# Fitting an antibody to a DUF448 protein

An aspartate sits on a loop just ahead of a helix in our target, a DUF448 domain-containing protein from Actinomycetota. The starting antibody Fv gathers its VH loops around that carboxylate, while VL lies against the neighbouring helices.

Target: MAALVIRTCIGCRKRACAAQLVRVATVTRGGAMFAVPDVARRLPGRGAWLHSDLSCLALAERRRVFGRALGCIGPIDIGPIQEHYATQHVVTQHG

Starting design: VH: EVQLLESGGGLVQPGGSLRLSCAASGFTFSNYSMNWVRQAPGKGLEWVSSIMASEDITYYADSVKGRFTISRDNSKNTLYLQMNSLRAEDTAVYYCAGGRGGIHMDVWGQGTTVTVSS VL: DIQMTQSPSSLSASVGDRVTITCRSSQRISKYLNWYQQKPGKAPKLLIFVASRLASGVPSRFRGSGSETDFTLTISGLQPEDSATYYCQQFGGDSWTFGGGTKVEIK

Every structure and change in binding here is computed by a model, not measured. Numbering runs sequentially along each chain, without an antibody scheme. Binder residues carry VH or VL, and unprefixed residues are the target's, so our aspartate is D53. Each variant is built on, and compared with, the incumbent, the best design so far.

## Around D53 and E83

Q: Could VH A53V weaken the interaction with the target?

A: Yes, it likely weakens it greatly. The alanine, in CDR-H2, only grazes D53, and with valine the model finds no reliable binding pose. The loop may be sensitive to side-chain shape in this setting, but so slight a contact does not explain the loss.

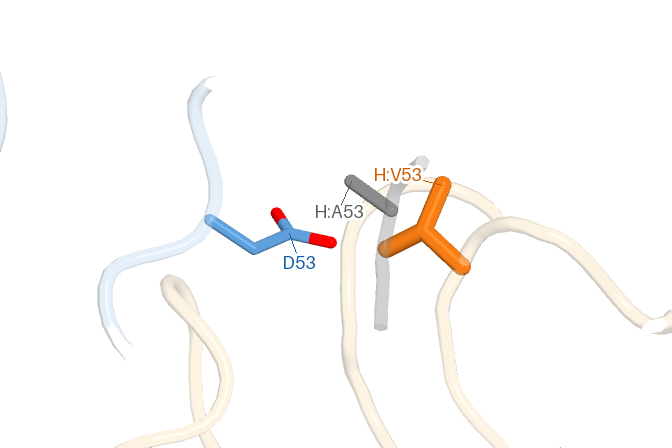
VH A53V beside D53, with the old side chain gray, the new one orange and the target's residues blue. In every panel, a dashed line is a polar contact in that particular model; some don't hold up in repeat predictions, and the text doesn't count them.

Q: Does VH S54K damage binding?

A: It does; predicted binding suffers badly. This CDR-H2 serine rests against H51 and hydrogen-bonds to D53, with both side-chain and backbone bonding. The lysine variant cannot be placed with confidence. A positive charge near an aspartate sounds attractive, but a long lysine probably cannot reproduce the close geometry of a hydroxyl.

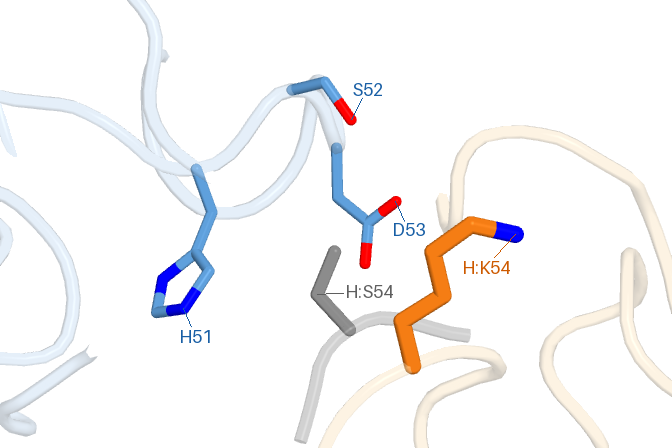
VH S54K with H51, S52 and D53.

Q: Where does VL R53N land relative to the incumbent?

A: Far below it, by prediction. The CDR-L2 arginine forms a salt bridge with E83 and leans on A86. Asparagine is neutral and much shorter, so it presumably supplies neither the charge nor the reach, and no convincing complex emerges.

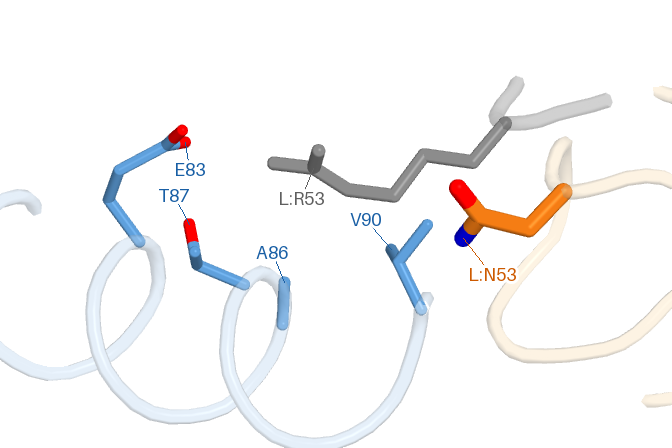
VL R53N with E83, A86, T87 and V90.

Q: Could VH A53P loosen the antibody's hold?

A: Yes, a large loss is expected. Where alanine brushes D53, proline leaves the whole pose uncertain. Proline removes a backbone NH and restricts the chain, which may disturb how CDR-H2 meets the aspartate.

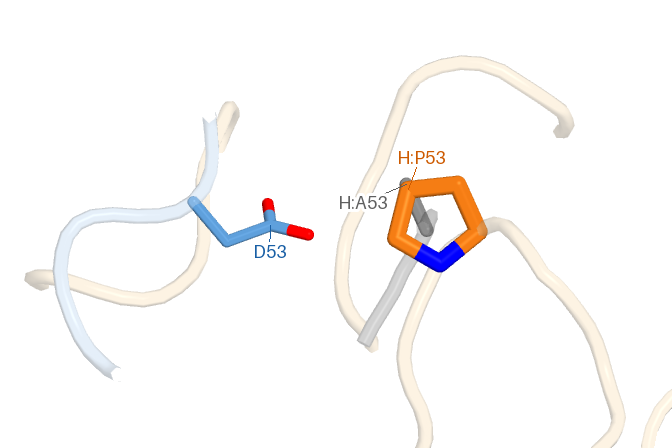
VH A53P near D53, laid onto the incumbent's pose.

Q: Does VL R53W harm binding?

A: It does, severely, in the model. The arginine's contacts with E83 and A86 give way to no dependable arrangement at all. Since a small polar residue and a large aromatic both fail here, the likeliest missing ingredient is a positive charge that reaches E83.

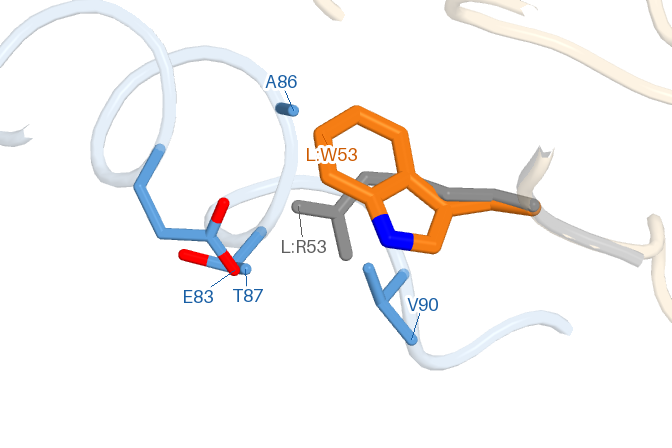
VL R53W laid onto the incumbent's pose, with E83, A86, T87 and V90.

Q: How does VH G102N compare with the incumbent?

A: It is predicted to fall far below. This CDR-H3 glycine lies at the edge of contact with D53 and L54, and the asparagine variant has no settled pose. Glycine can matter without touching much, by leaving room or allowing an unusual backbone turn.

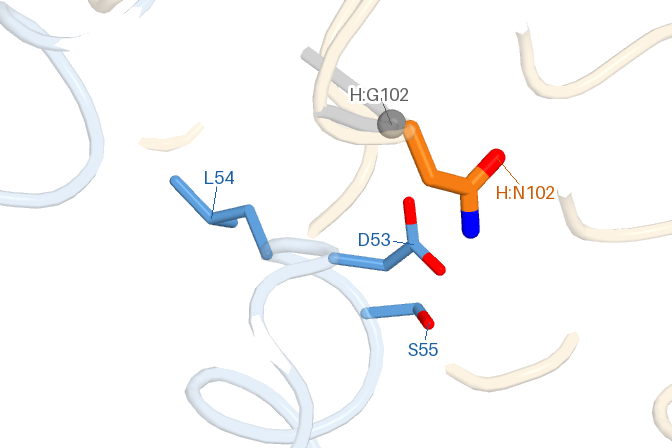
VH G102N overlaid on the incumbent's pose, beside D53, L54 and S55.

Q: Could a nonpolar edit at the same place, VH G102V, weaken the interaction?

A: Yes, it likely weakens it sharply. Glycine's glancing approach to D53 and L54 is again replaced by an uncertain complex. Polar and nonpolar replacements fare alike, which suggests that size or backbone freedom is the issue. The starting design remains the incumbent.

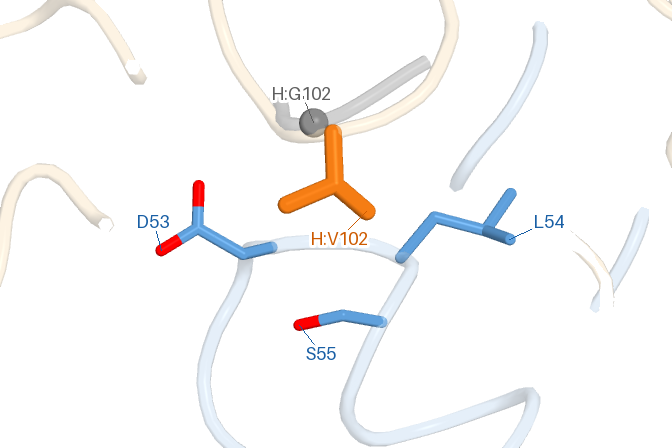
VH G102V overlaid on the incumbent's pose, beside D53, L54 and S55.

## The helix from L54 to R62

Q: Does VL I29W damage binding?

A: It doesn't; predicted binding improves. The CDR-L1 isoleucine hardly reaches R62, whereas tryptophan lies against it, and a broad indole ring is a good partner for arginine. Nearby, VL F91 gains packing with S55 and A58, and the VL G92 backbone gains a hydrogen bond to R62. These gains apparently outweigh a lost hydrogen bond between VL S30 and Q82. The edit is carried forward.

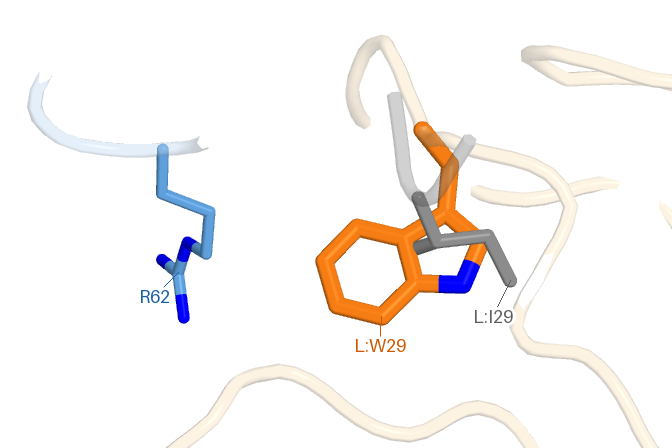
VL I29W beside R62.

Q: Where does VL Y32W land relative to the new incumbent?

A: Above it, in the model. The CDR-L1 tyrosine contacts L54, A58 and E61 and hydrogen-bonds to E61. Tryptophan keeps L54 and E61, hydrogen bond included, and exchanges A58 for L57 and Q82. Its larger ring seems to bridge the two helices while still offering the glutamate a donor. This edit is kept too.

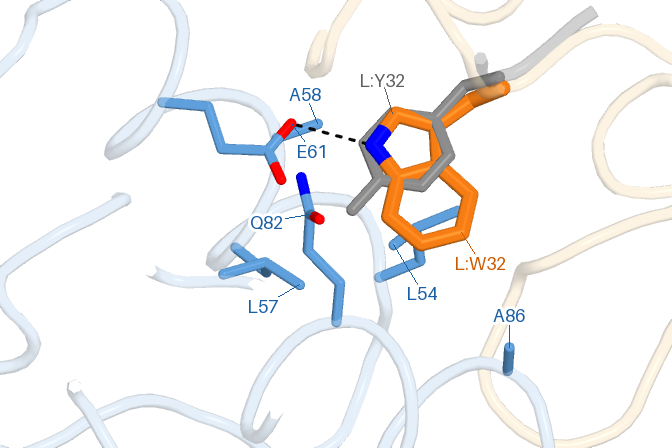
VL Y32W among L54, L57, A58, E61, Q82 and A86.

Q: Could VH A53V/VL Q27M/VL F91L weaken the interaction?

A: Unlikely; together they should strengthen it. VH A53 by now makes a backbone hydrogen bond to D53, and valine retains it while adding packing. In CDR-L1, VL Q27 has no lasting contact, but methionine reaches R62. In CDR-L3, VL L91 keeps the phenylalanine's contact with L54 and gives up S55 and A58. VL W29 also picks up E61.

All three edits are carried forward, and none can be credited alone. Notice that VH A53V by itself fares very poorly in the starting design, so its effect appears to depend on the residues that accompany it.

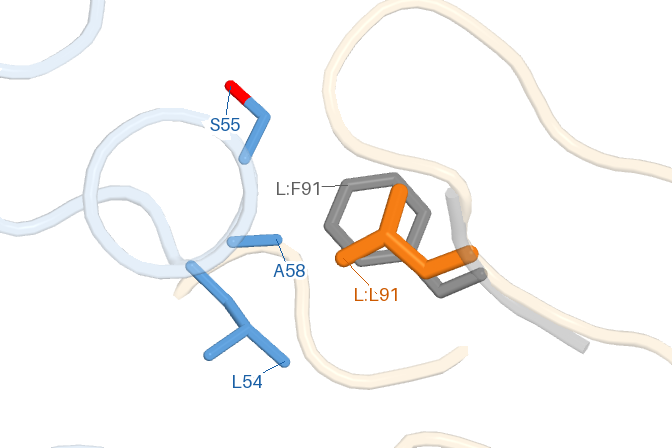
VL F91L with L54, S55 and A58.

## Across the site, from C12 to H89

Q: Does VH S33N/VH Y59N/VH G101N damage binding?

A: It does; computed binding suffers heavily, and the pose becomes unreliable. In the incumbent, VH S33 in CDR-H1 hydrogen-bonds to D53, VH Y59 in CDR-H2 skims C12, S55 and L59, and VH G101 in CDR-H3 bonds backbone to backbone with L54. Enlarging either small residue could upset a close hydrogen bond, but the effects cannot be separated.

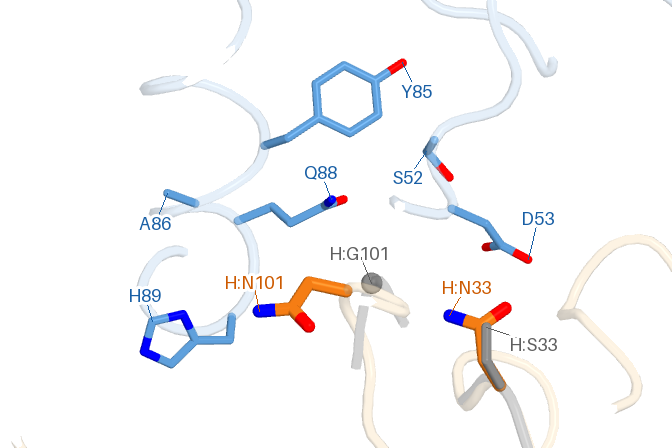
VH G101N and VH S33N laid onto the incumbent's pose, with target residues including D53, Y85 and H89.

Q: Where does VH Y59K land?

A: Below the incumbent, by prediction. Lysine still skims S55 and L59 but no longer C12. Elsewhere, VH I57 loses its packing with C12 and VL D94 loses a salt bridge to R62, while VH V2 gains contact with H94 and VH M52 with C56. The tyrosine may help position its neighbours despite touching the target so lightly.

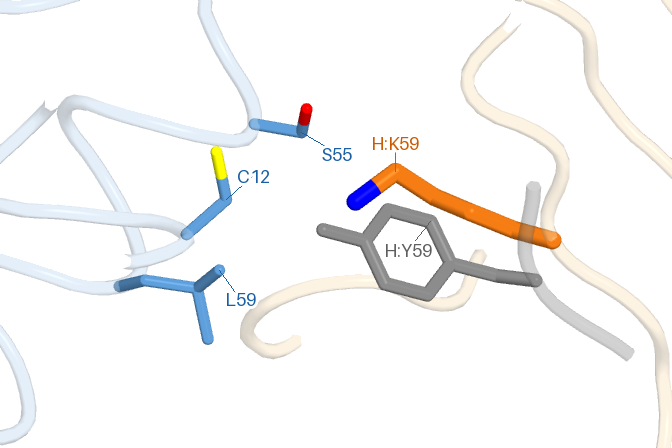
VH Y59K with C12, S55 and L59.

Q: Could VL G92Y weaken the interaction?

A: Yes, and the expected loss is large. The CDR-L3 glycine hydrogen-bonds to R62 through its backbone, and tyrosine replaces that bond with packing. R62 also loses its contact with VL M27 and its salt bridge with VL D94, while VL F49 shifts from H89 to V90. The added ring probably crowds an arginine that already has suitable partners.

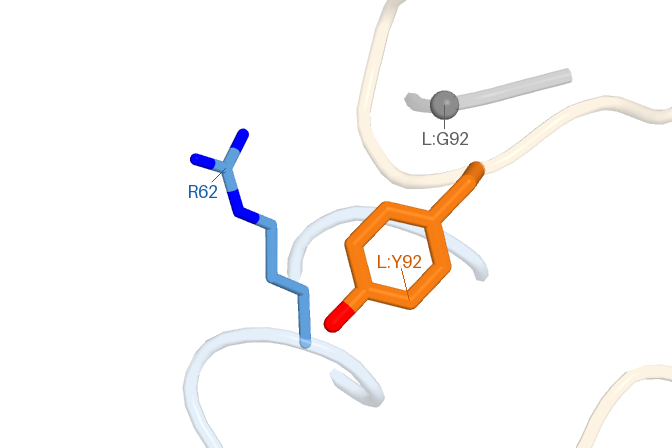
VL G92Y beside R62.

Q: Does VH S33N/VH I57G/VL S30W hurt binding?

A: It does; predicted binding drops steeply, with no trustworthy pose. The edits replace the serine that bonds to D53, remove a CDR-H2 side chain covering C12, K14 and H51, and add bulk at a CDR-L1 position with no steady contact. VH S33N has now appeared in two poor combinations, which makes it a suspect without isolating it.

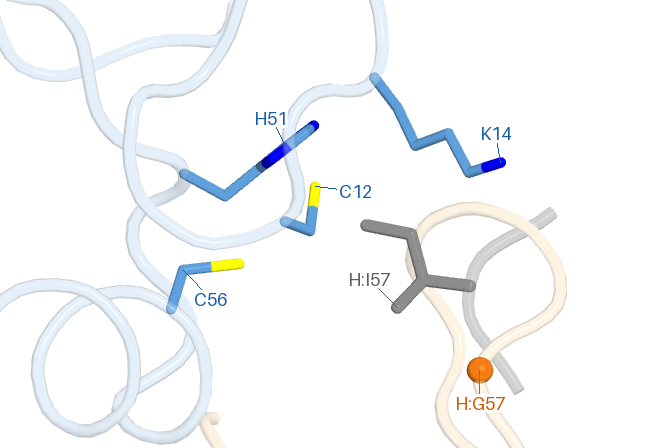
VH I57G with C12, K14, H51 and C56.

Q: Where does VH D106N stand against the incumbent?

A: On par, according to the model. Neither aspartate nor asparagine at this CDR-H3 position keeps in touch with the target, so the charge seems to matter little. VL W29 loses its contact with E61 at no evident cost. The incumbent stays.

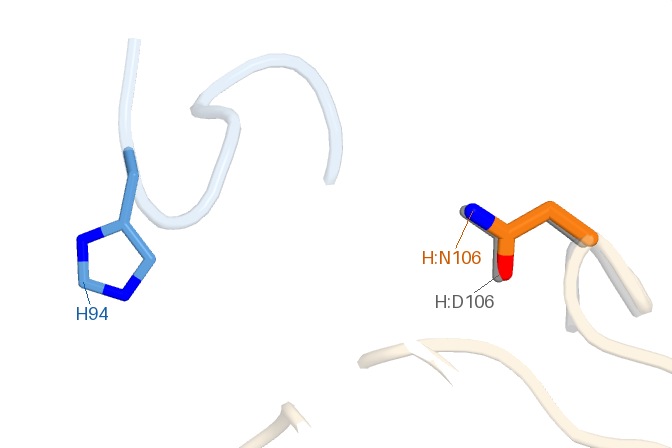
VH D106N with the target's H94.

Q: Could VL G93L weaken the interaction?

A: Yes, it likely weakens it a great deal. The CDR-L3 glycine now only brushes S55, A58 and L59, whereas leucine presses against L59 and R62. VH Y59 gains packing and a hydrogen bond with S55, and VH D56 a backbone hydrogen bond to K14. However, VH I57 loses K14, VL K31 loses Q82 and VL F49 loses H89. Such scattered changes suggest that the leucine shifts the whole antibody, so new contacts need not mean a better fit.

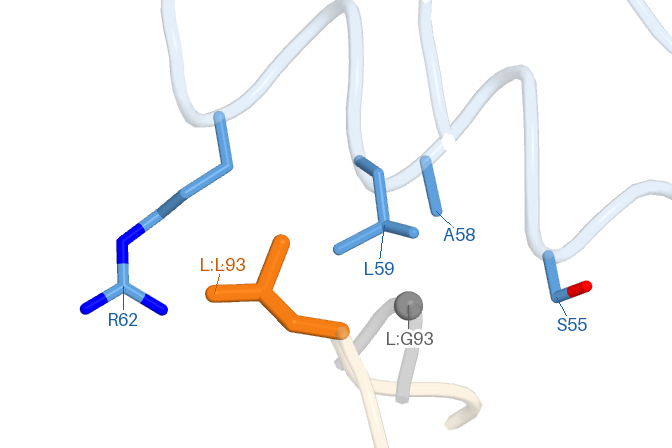
VL G93L with S55, A58, L59 and R62.

Q: Does VH G101E/VL W32G/VL F49S damage binding?

A: It does; modelled binding is far worse, and no credible complex is found. VL W32G removes the ring that spans L54, L57, E61, Q82 and A86 and hydrogen-bonds to E61. VL F49S removes a framework ring lying on H89, and VH G101E adds bulk and charge where the backbone bonds to L54. Any of these could contribute.

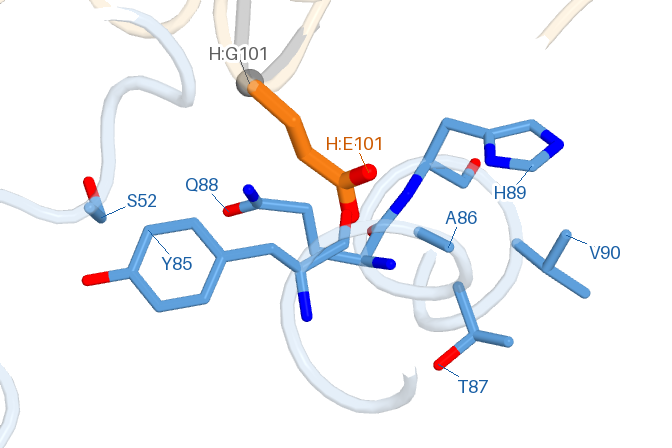
VH G101E laid onto the incumbent's pose, with target residues including S52, Y85, A86 and H89.

## The whole interface

The best design overall carries VH A53V/VL Q27M/VL I29W/VL Y32W/VL F91L. It is predicted to bind far better than the start, with a confidently modelled interface.

Final design: VH: EVQLLESGGGLVQPGGSLRLSCAASGFTFSNYSMNWVRQAPGKGLEWVSSIMVSEDITYYADSVKGRFTISRDNSKNTLYLQMNSLRAEDTAVYYCAGGRGGIHMDVWGQGTTVTVSS VL: DIQMTQSPSSLSASVGDRVTITCRSSMRWSKWLNWYQQKPGKAPKLLIFVASRLASGVPSRFRGSGSETDFTLTISGLQPEDSATYYCQQLGGDSWTFGGGTKVEIK

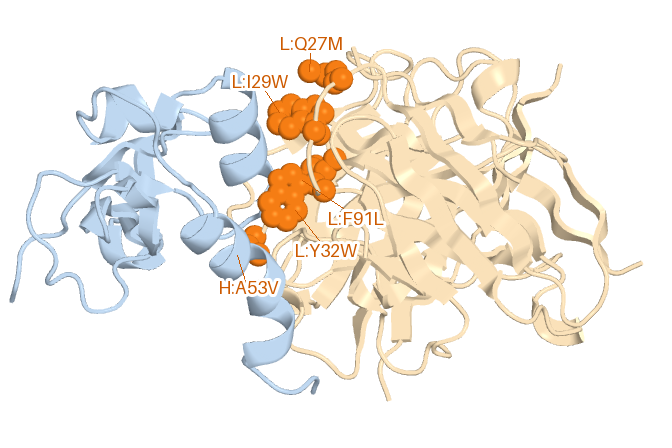
The final complex, with the target pale blue, the binder pale orange and side chains that differ from the start as orange spheres.

What, then, does this target want? Around D53, the predictions favor a small hydrogen-bonding serine at VH 33 and nonpolar packing from VH M52 and VH V53, with VH I57 covering C12, K14 and H51. At L54 they favor hydrophobic neighbours, VH I103 and VL L91, alongside the backbone bond from VH G101.

The clearest predicted gains come from tryptophans at VL 29, against R62, and VL 32, across both helices. R62 is further held by VL M27, the VL G92 backbone and the acidic VL D94. On the other helix, E83 is best served by the long, positive VL R53, while VH R100, VH I103 and VL F49 surround H89.

The predictions argue against neutral replacements for VL R53, proline at VH 53, and lysine at VH 54 or VH 59. They also disfavor adding side chains to VH G102, VL G92 or VL G93. In this model, bulk pays where CDR-L1 can lay a ring on the helices, and those CDR3 glycines are best left as they are.